Minibinder mutations against a bacteriophage protein

The target is a phage protein from bacteria.

Target sequence: MNYEKYNGWSNYATWRINLELFSDMDVTDYFDELPTTEMLEEYVENVVFDYAGHFGLVEDYARAFLNNVNYYEILEHIKENYEHDKATENEE

Starting binder sequence: SLAAIAIRILAYIVLDALDQDPDLALDMAYELGRSLDEIREEAESEEEIEEYEEMNEIFRDVLEEMARYYRDNGNEEAAEEAEREVRERQ

This is the structural model for those sequences.
């Protein structure tokens, strides 16, 4: 269990996944609706394992790494950006 | 591209292992390299080859980062292995 924050996130895995997959994503373009944590997890797993999913050792460690990801925390950041973007869109 | 994002994530999973089991992290890097070699062998379209080249470039950069980590931590044997892999990739 990791009690210490990493760059403001619950742990390194959560920070890394948000950085690589979600920090530059325009959620209004990719998701028709606000995603659930299950949708985020499925998306991350699809991206990661499409390119490495048939290589057992790396796959095993990738699953252990991804088990540490706090998808609720990622979703909360997405919600904040989504609501801000929707509000800005309506003002224009 | 998604291919570049995927390989970057996998490579950083390898880098995350360095603190805990440096020998295993190097084994994982070798396995990822073999995965990339298989992807190149199976690539047929110009798009697939371009994706491979992008992934391989990212992987080389990660190997250099691993080598620096091993050197900074006094693990010269692992550093030399990572550097050899960088040289073997174009």
């Amino acid at each position: 269990m990791n009690y210490e924050k990493y760059n403001g996130w619950s742990n390194y895995a959560t920070w890394r996944i948000n950085l690589e997959l979600f920090s530059d994503m325009d959620v209004t373009d990719y998701f028709d609706e606000l995603p659930t944590t299950e949708m985020l997890e499925e998306y991350v797993e699809n991206v990661v394992f499409d390119y490495a999913g048939h290589f057992g050792l790396v796959e095993d460690y990738a699953r252990a790494f991804l088990n540490n990801v706090n998808y609720y925390e990622i979703l909360e950041h997405i919600k904040e950006n989504y609501e801000h973007d929707k509000a800005t869109e309506n003002e224009e | 591209s998604l291919a570049a994002i995927a390989i970057r994530i996998l490579a950083y999973i390898v880098l995350d292992a360095l603190d805990q089991d440096p020998d295993l992290a190097l084994d994982m890097a070798y396995e990822l390299g073999r995965s990339l070699d298989e992807i190149r062998e199976e690539a047929e379209s110009e798009e697939e080859i371009e994706e491979y080249e992008e992934m391989n470039e990212i992987f080389r950069d990660v190997l250099e980062e691993m080598a620096r980590y091993y050197r900074d931590n006094g693990n010269e044997e692992a550093a030399e292995e990572a550097e050899r892999e960088v040289r073997e990739r174009q």

All structures here are models, and every statement about binding is a prediction drawn from them rather than a measurement.

1. The binder mutations L2→F, I5→F and I13→V reduced predicted binding. In the starting design, L2 had grazed target Y43, V47 and Y51, I5 had rested on target L21, and I13 had packed against target Y61, A62 and F65. The mutant could not be placed reliably. The phenylalanines may have crowded the first helix, or valine may have left a gap.

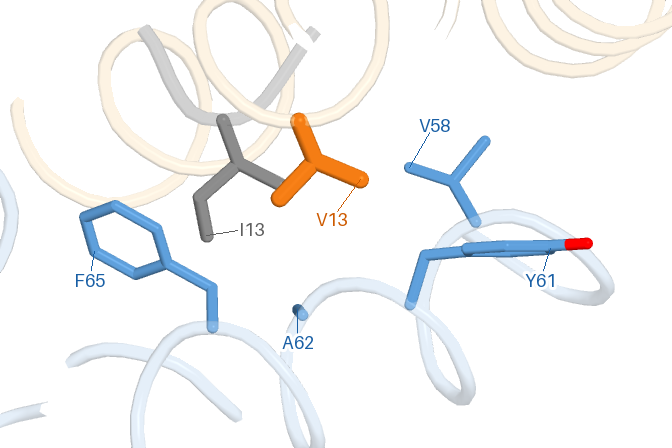
I13→V is shown beside target V58, Y61, A62 and F65, with the old side chain gray, the new one orange and target residues blue. Each close-up shows one of several predicted models, with close polar atoms joined by dashes; the text follows the consensus of the predictions, so the two can differ.

2. Combining A3→L, I13→A and D16→L was predicted to weaken binding. A3 had sat against target Y51, and D16 against target Y12 and F65. Leucine needs more room than alanine at position 3, while alanine offers little to the aromatic patch around position 13. Without a dependable bound model, neither explanation could be checked.

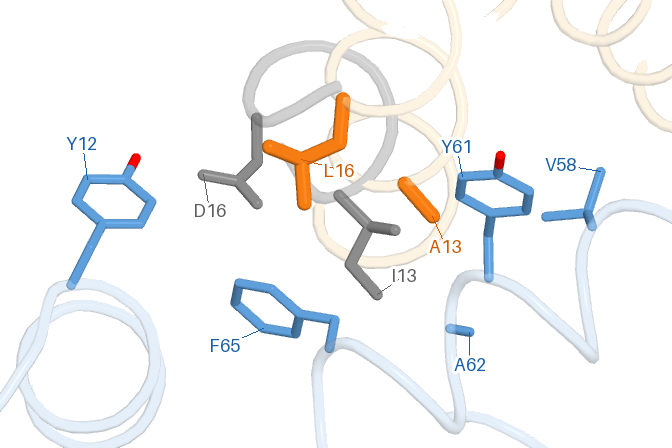
I13→A and D16→L are shown with target Y12, V58, Y61, A62 and F65.

3. With R8→Y, D16→T and E31→A, predicted binding was sharply reduced. R8 had formed a salt bridge with target E20, and E31 had hydrogen-bonded to the backbone of target L57 and V58. Tyrosine lacks the positive charge and alanine has no polar side chain, so the loss of these anchors may explain why no convincing complex emerged.

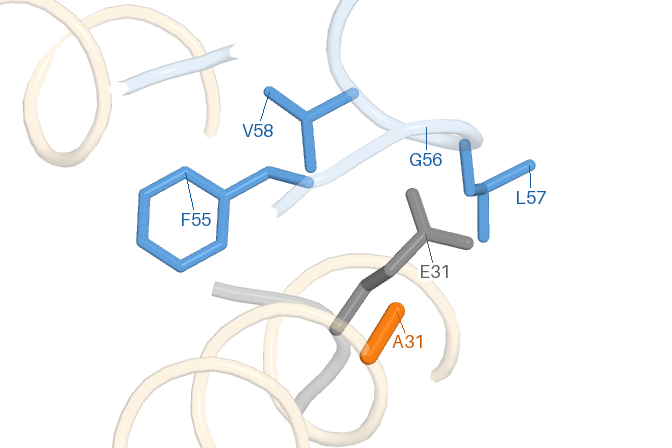
E31→A is shown with target F55, G56, L57 and V58.

4. The mutant carrying R8→E, Y12→W and E31→D had reduced predicted binding. E8 put a negative charge beside target E20, replacing attraction with likely repulsion. The shorter D31 kept the backbone hydrogen bond to target L57, but lost the one to V58 and the packing against both. W12 lay against target R16 as the tyrosine had, making the other two mutations the likelier causes.

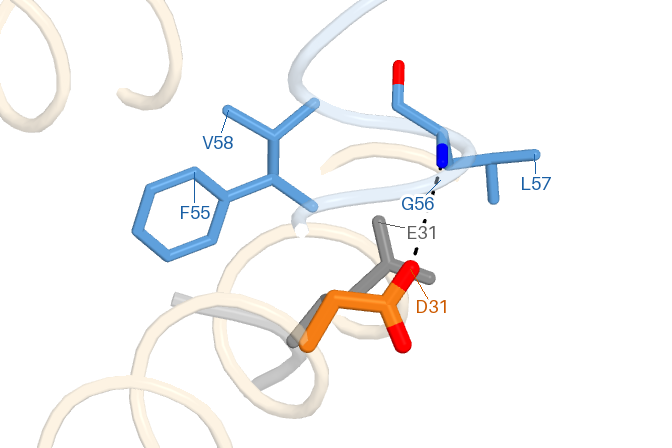
E31→D is shown beside target F55, G56, L57 and V58.

5. I9→L with Y12→K was predicted to weaken binding greatly, and left the binder's position uncertain. I9 had nestled among target I17, E20, L21 and V48, where leucine's different branching might fit poorly. Lysine at position 12 could also have been repelled by target R16, which the tyrosine had touched.

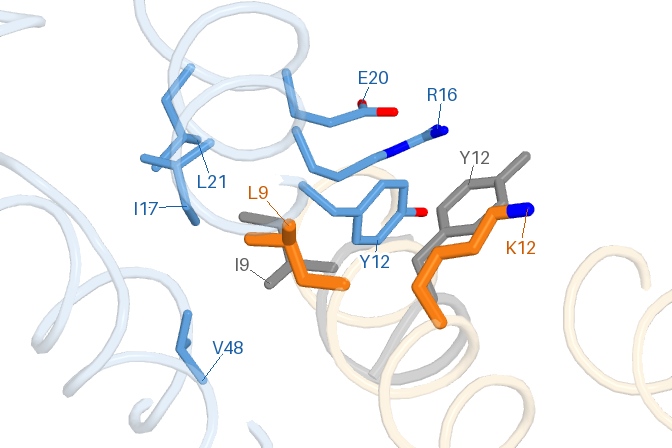
I9→L and Y12→K are shown with target Y12, R16, I17, E20, L21 and V48.

6. I5→A together with D16→Q improved predicted binding, and this mutant became the best design so far. A5 touched target E20 instead of L21, while Q16 gave up the aspartate's contacts and made no lasting ones. Binder L2 now packed against target V47, and binder Y12 traded target R16 for target Y12 and F65. The smaller residue at position 5 may have let the helix settle differently, though removing the charge at 16 could also have helped.

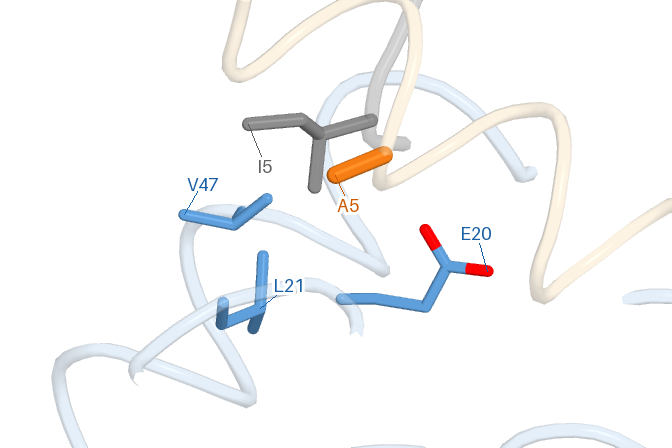
I5→A is shown near target E20, L21 and V47.

7. Adding L10→F, E31→D and L32→R greatly reduced predicted binding relative to the new best design. L10 had packed against target Y51 and A52, E31 had held the backbone of target L57 and V58, and L32 had brushed target Y51 and V58. No reliable arrangement was found. A bulky ring, a shortened anchor and a charge beside nonpolar residues were all plausible liabilities.

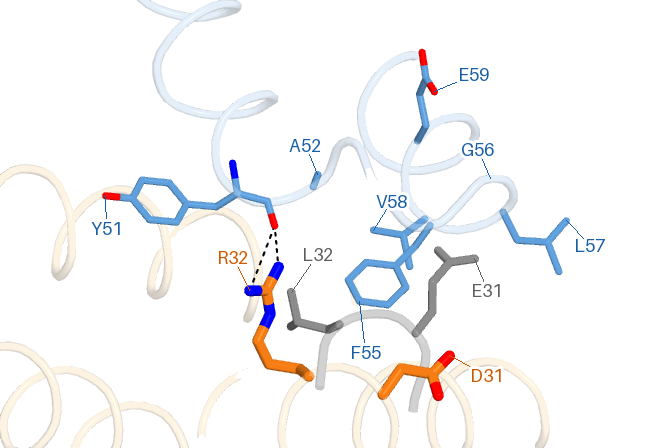
E31→D and L32→R are shown with target Y51, A52, F55, G56, L57, V58 and E59.

8. A5→G, I13→N and E51→D left predicted binding essentially unchanged and were not kept. G5 only skimmed target E20 and L21, and D51 lost the glutamate's faint contact with target Y51. N13 still met target Y61 and F65 but not A62, while binder L10 gained target V58. Position 13 thus appeared to tolerate a polar residue in this combination.

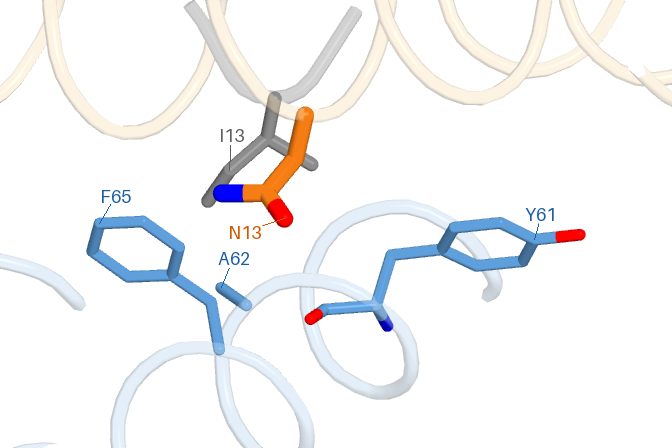
I13→N is shown beside target Y61, A62 and F65.

9. Predicted binding was reduced by L24→Q, M28→L and E31→Q. Q24 stayed on target L57 and swapped packing against Y61 for a hydrogen bond to it. L28 preserved methionine's contacts with target L57, V58 and Y61. Q31 still touched target V58 but lost the backbone hydrogen bonds. That loss was a likely cause, since a neutral amide accepts such bonds less strongly than a carboxylate.

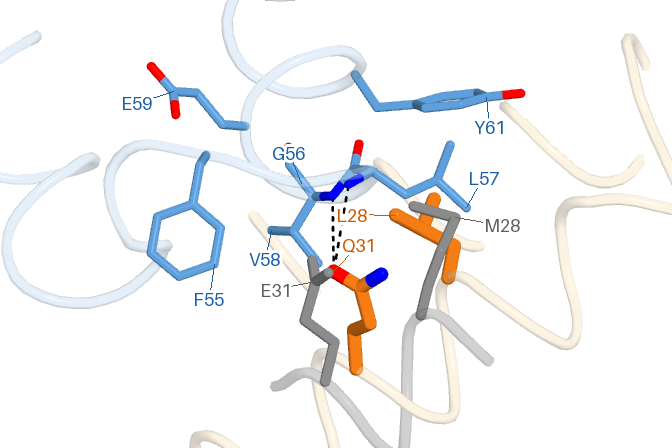
E31→Q and M28→L are shown with target F55, G56, L57, V58, E59 and Y61.

10. The combination A5→Q, A6→Q and L32→Y was predicted to weaken binding substantially. Q5 reached target L21, Q6 added a hydrogen bond to the backbone of target V47, and Y32 met target F55. However, binder L2, A3 and Y12 lost their respective contacts with target V47, Y51 and Y12. Long side chains in place of the alanines may have displaced the first helix, outweighing the new interactions.

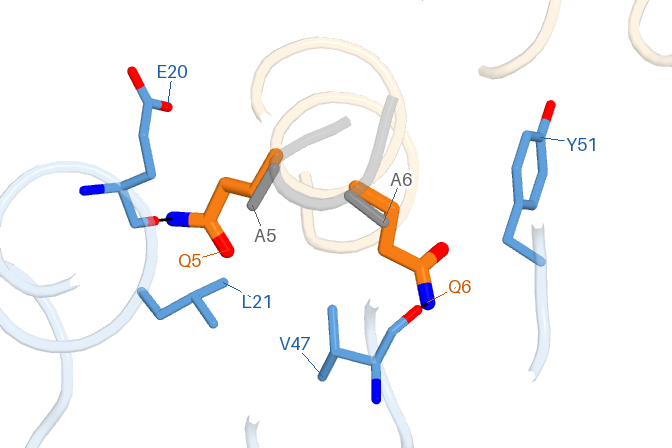
A6→Q and A5→Q are shown with target E20, L21, V47 and Y51.

11. E31→Q paired with L32→M reduced predicted binding. Q31 lay against target F55, giving up the packing on G56, L57 and V58 and the backbone hydrogen bonds. M32 made no lasting contact, and binder R8 came close to the similarly charged target R16. Because L32 had been only marginally involved, the evidence again pointed toward the loss of glutamate.

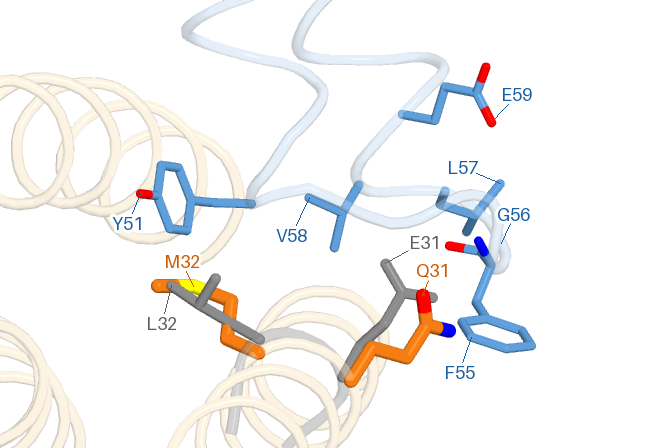
E31→Q and L32→M are shown with target Y51, F55, G56, L57, V58 and E59.

12. I13→V, S35→I and I58→T were predicted to strengthen binding, and all were carried forward. Serine 35 had hardly reached the target, whereas isoleucine packed against target Y51 and F55. Binder E31 and R34 also gained target F55, and L10 gained V58, although E31 lost G56. V13 kept the contacts with target Y61, A62 and F65, and position 58 stayed out of contact. Nonpolar packing at 35 was the likeliest benefit, and valine at 13 was evidently not enough by itself to disrupt the modelled complex.

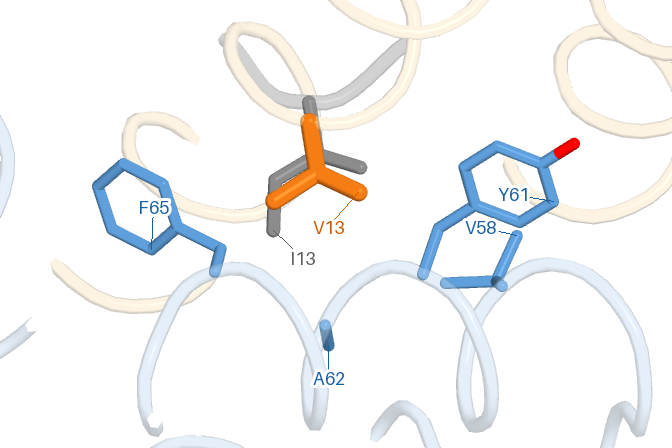
I13→V is shown with target V58, Y61, A62 and F65.

13. With L2→P and E41→R, predicted binding was about the same, so the best design so far stood. Proline, often tolerated at the start of a helix, touched target V47 as leucine had. Position 41 made no steady contact with either charge.

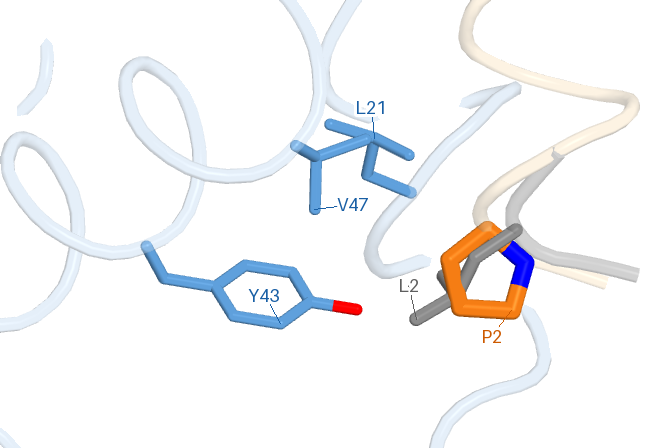
L2→P is shown near target L21, Y43 and V47.

14. Y12→A, L24→P and R34→E improved predicted binding and gave a new best design so far. Binder A12 touched target Y12 and R16, leaving F65, which binder Q16 now contacted. P24 packed against target Y61 instead of L57, and E34 stayed on target F55. Binder A6 lost target V47, and I9 lost F65. Less bulk at 12 or a more rigid start to the second helix may have helped, but the contacts did not clearly explain the gain.

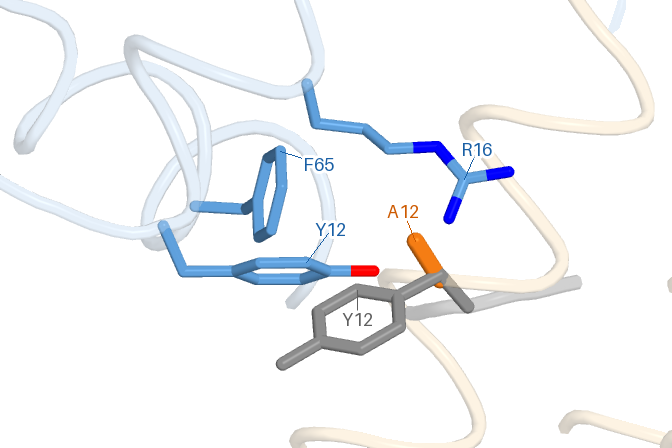
Y12→A is shown beside target Y12, R16 and F65.

15. E38→R with E76→D made no appreciable difference to predicted binding and was set aside. Position 38 exchanged a glancing contact with target F55 for one with H54, and position 76 remained out of contact. Both seemed too peripheral to matter.

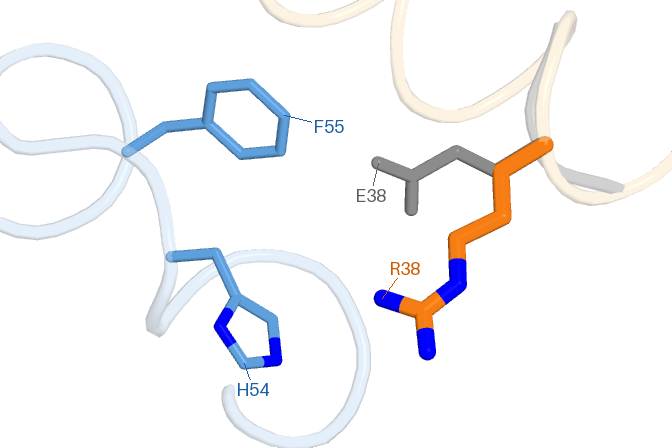
E38→R is shown near target H54 and F55.

16. A4→V, E38→R and A67→I also left predicted binding roughly unchanged and were not adopted. R38 brushed target H54 and F55. Positions 4 and 67 had no steady target contact before or after, so their added nonpolar bulk apparently offered the interface nothing.

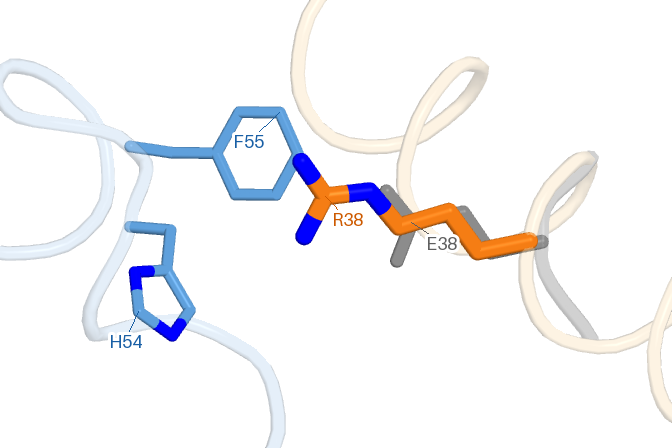
E38→R is shown with target H54 and F55.

The best design overall was mutant 14, which carried I5→A, Y12→A, I13→V, D16→Q, L24→P, R34→E, S35→I and I58→T. Its predicted binding was greatly improved over the starting design, and its interface was modelled with confidence.

Final binder sequence: SLAAAAIRILAAVVLQALDQDPDPALDMAYELGEILDEIREEAESEEEIEEYEEMNETFRDVLEEMARYYRDNGNEEAAEEAEREVRERQ

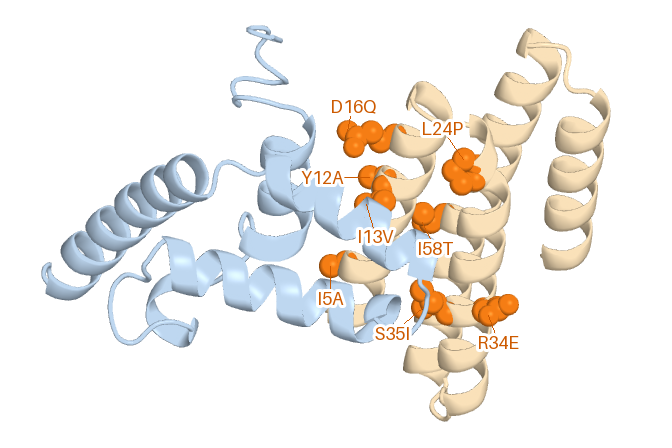
The final complex is shown with the target pale blue, the binder pale orange and side chains that differ from the start as orange spheres.

The predictions favored a mostly nonpolar face across the binder's first two helices, although no mutation was tested alone. In the first helix, that meant I9 among target I17, L21 and V48, L10 on A52, and valine or isoleucine at 13 against Y61, A62 and F65. Alanine suited positions 3, 5, 6 and 12. In the second helix, P24 and M28 covered target Y61, M28 also met L57 and V58, and I35 lay against Y51 and F55.

The favored polar anchors were R8, paired with target E20, and E31, bonded to the backbone of target L57 and V58. Every mutant that replaced either had reduced predicted binding. The models argued against a negative charge at 8, a shorter or neutral residue at 31, and, less certainly, lysine at 12 or extra bulk at 3, 5, 6 and 10.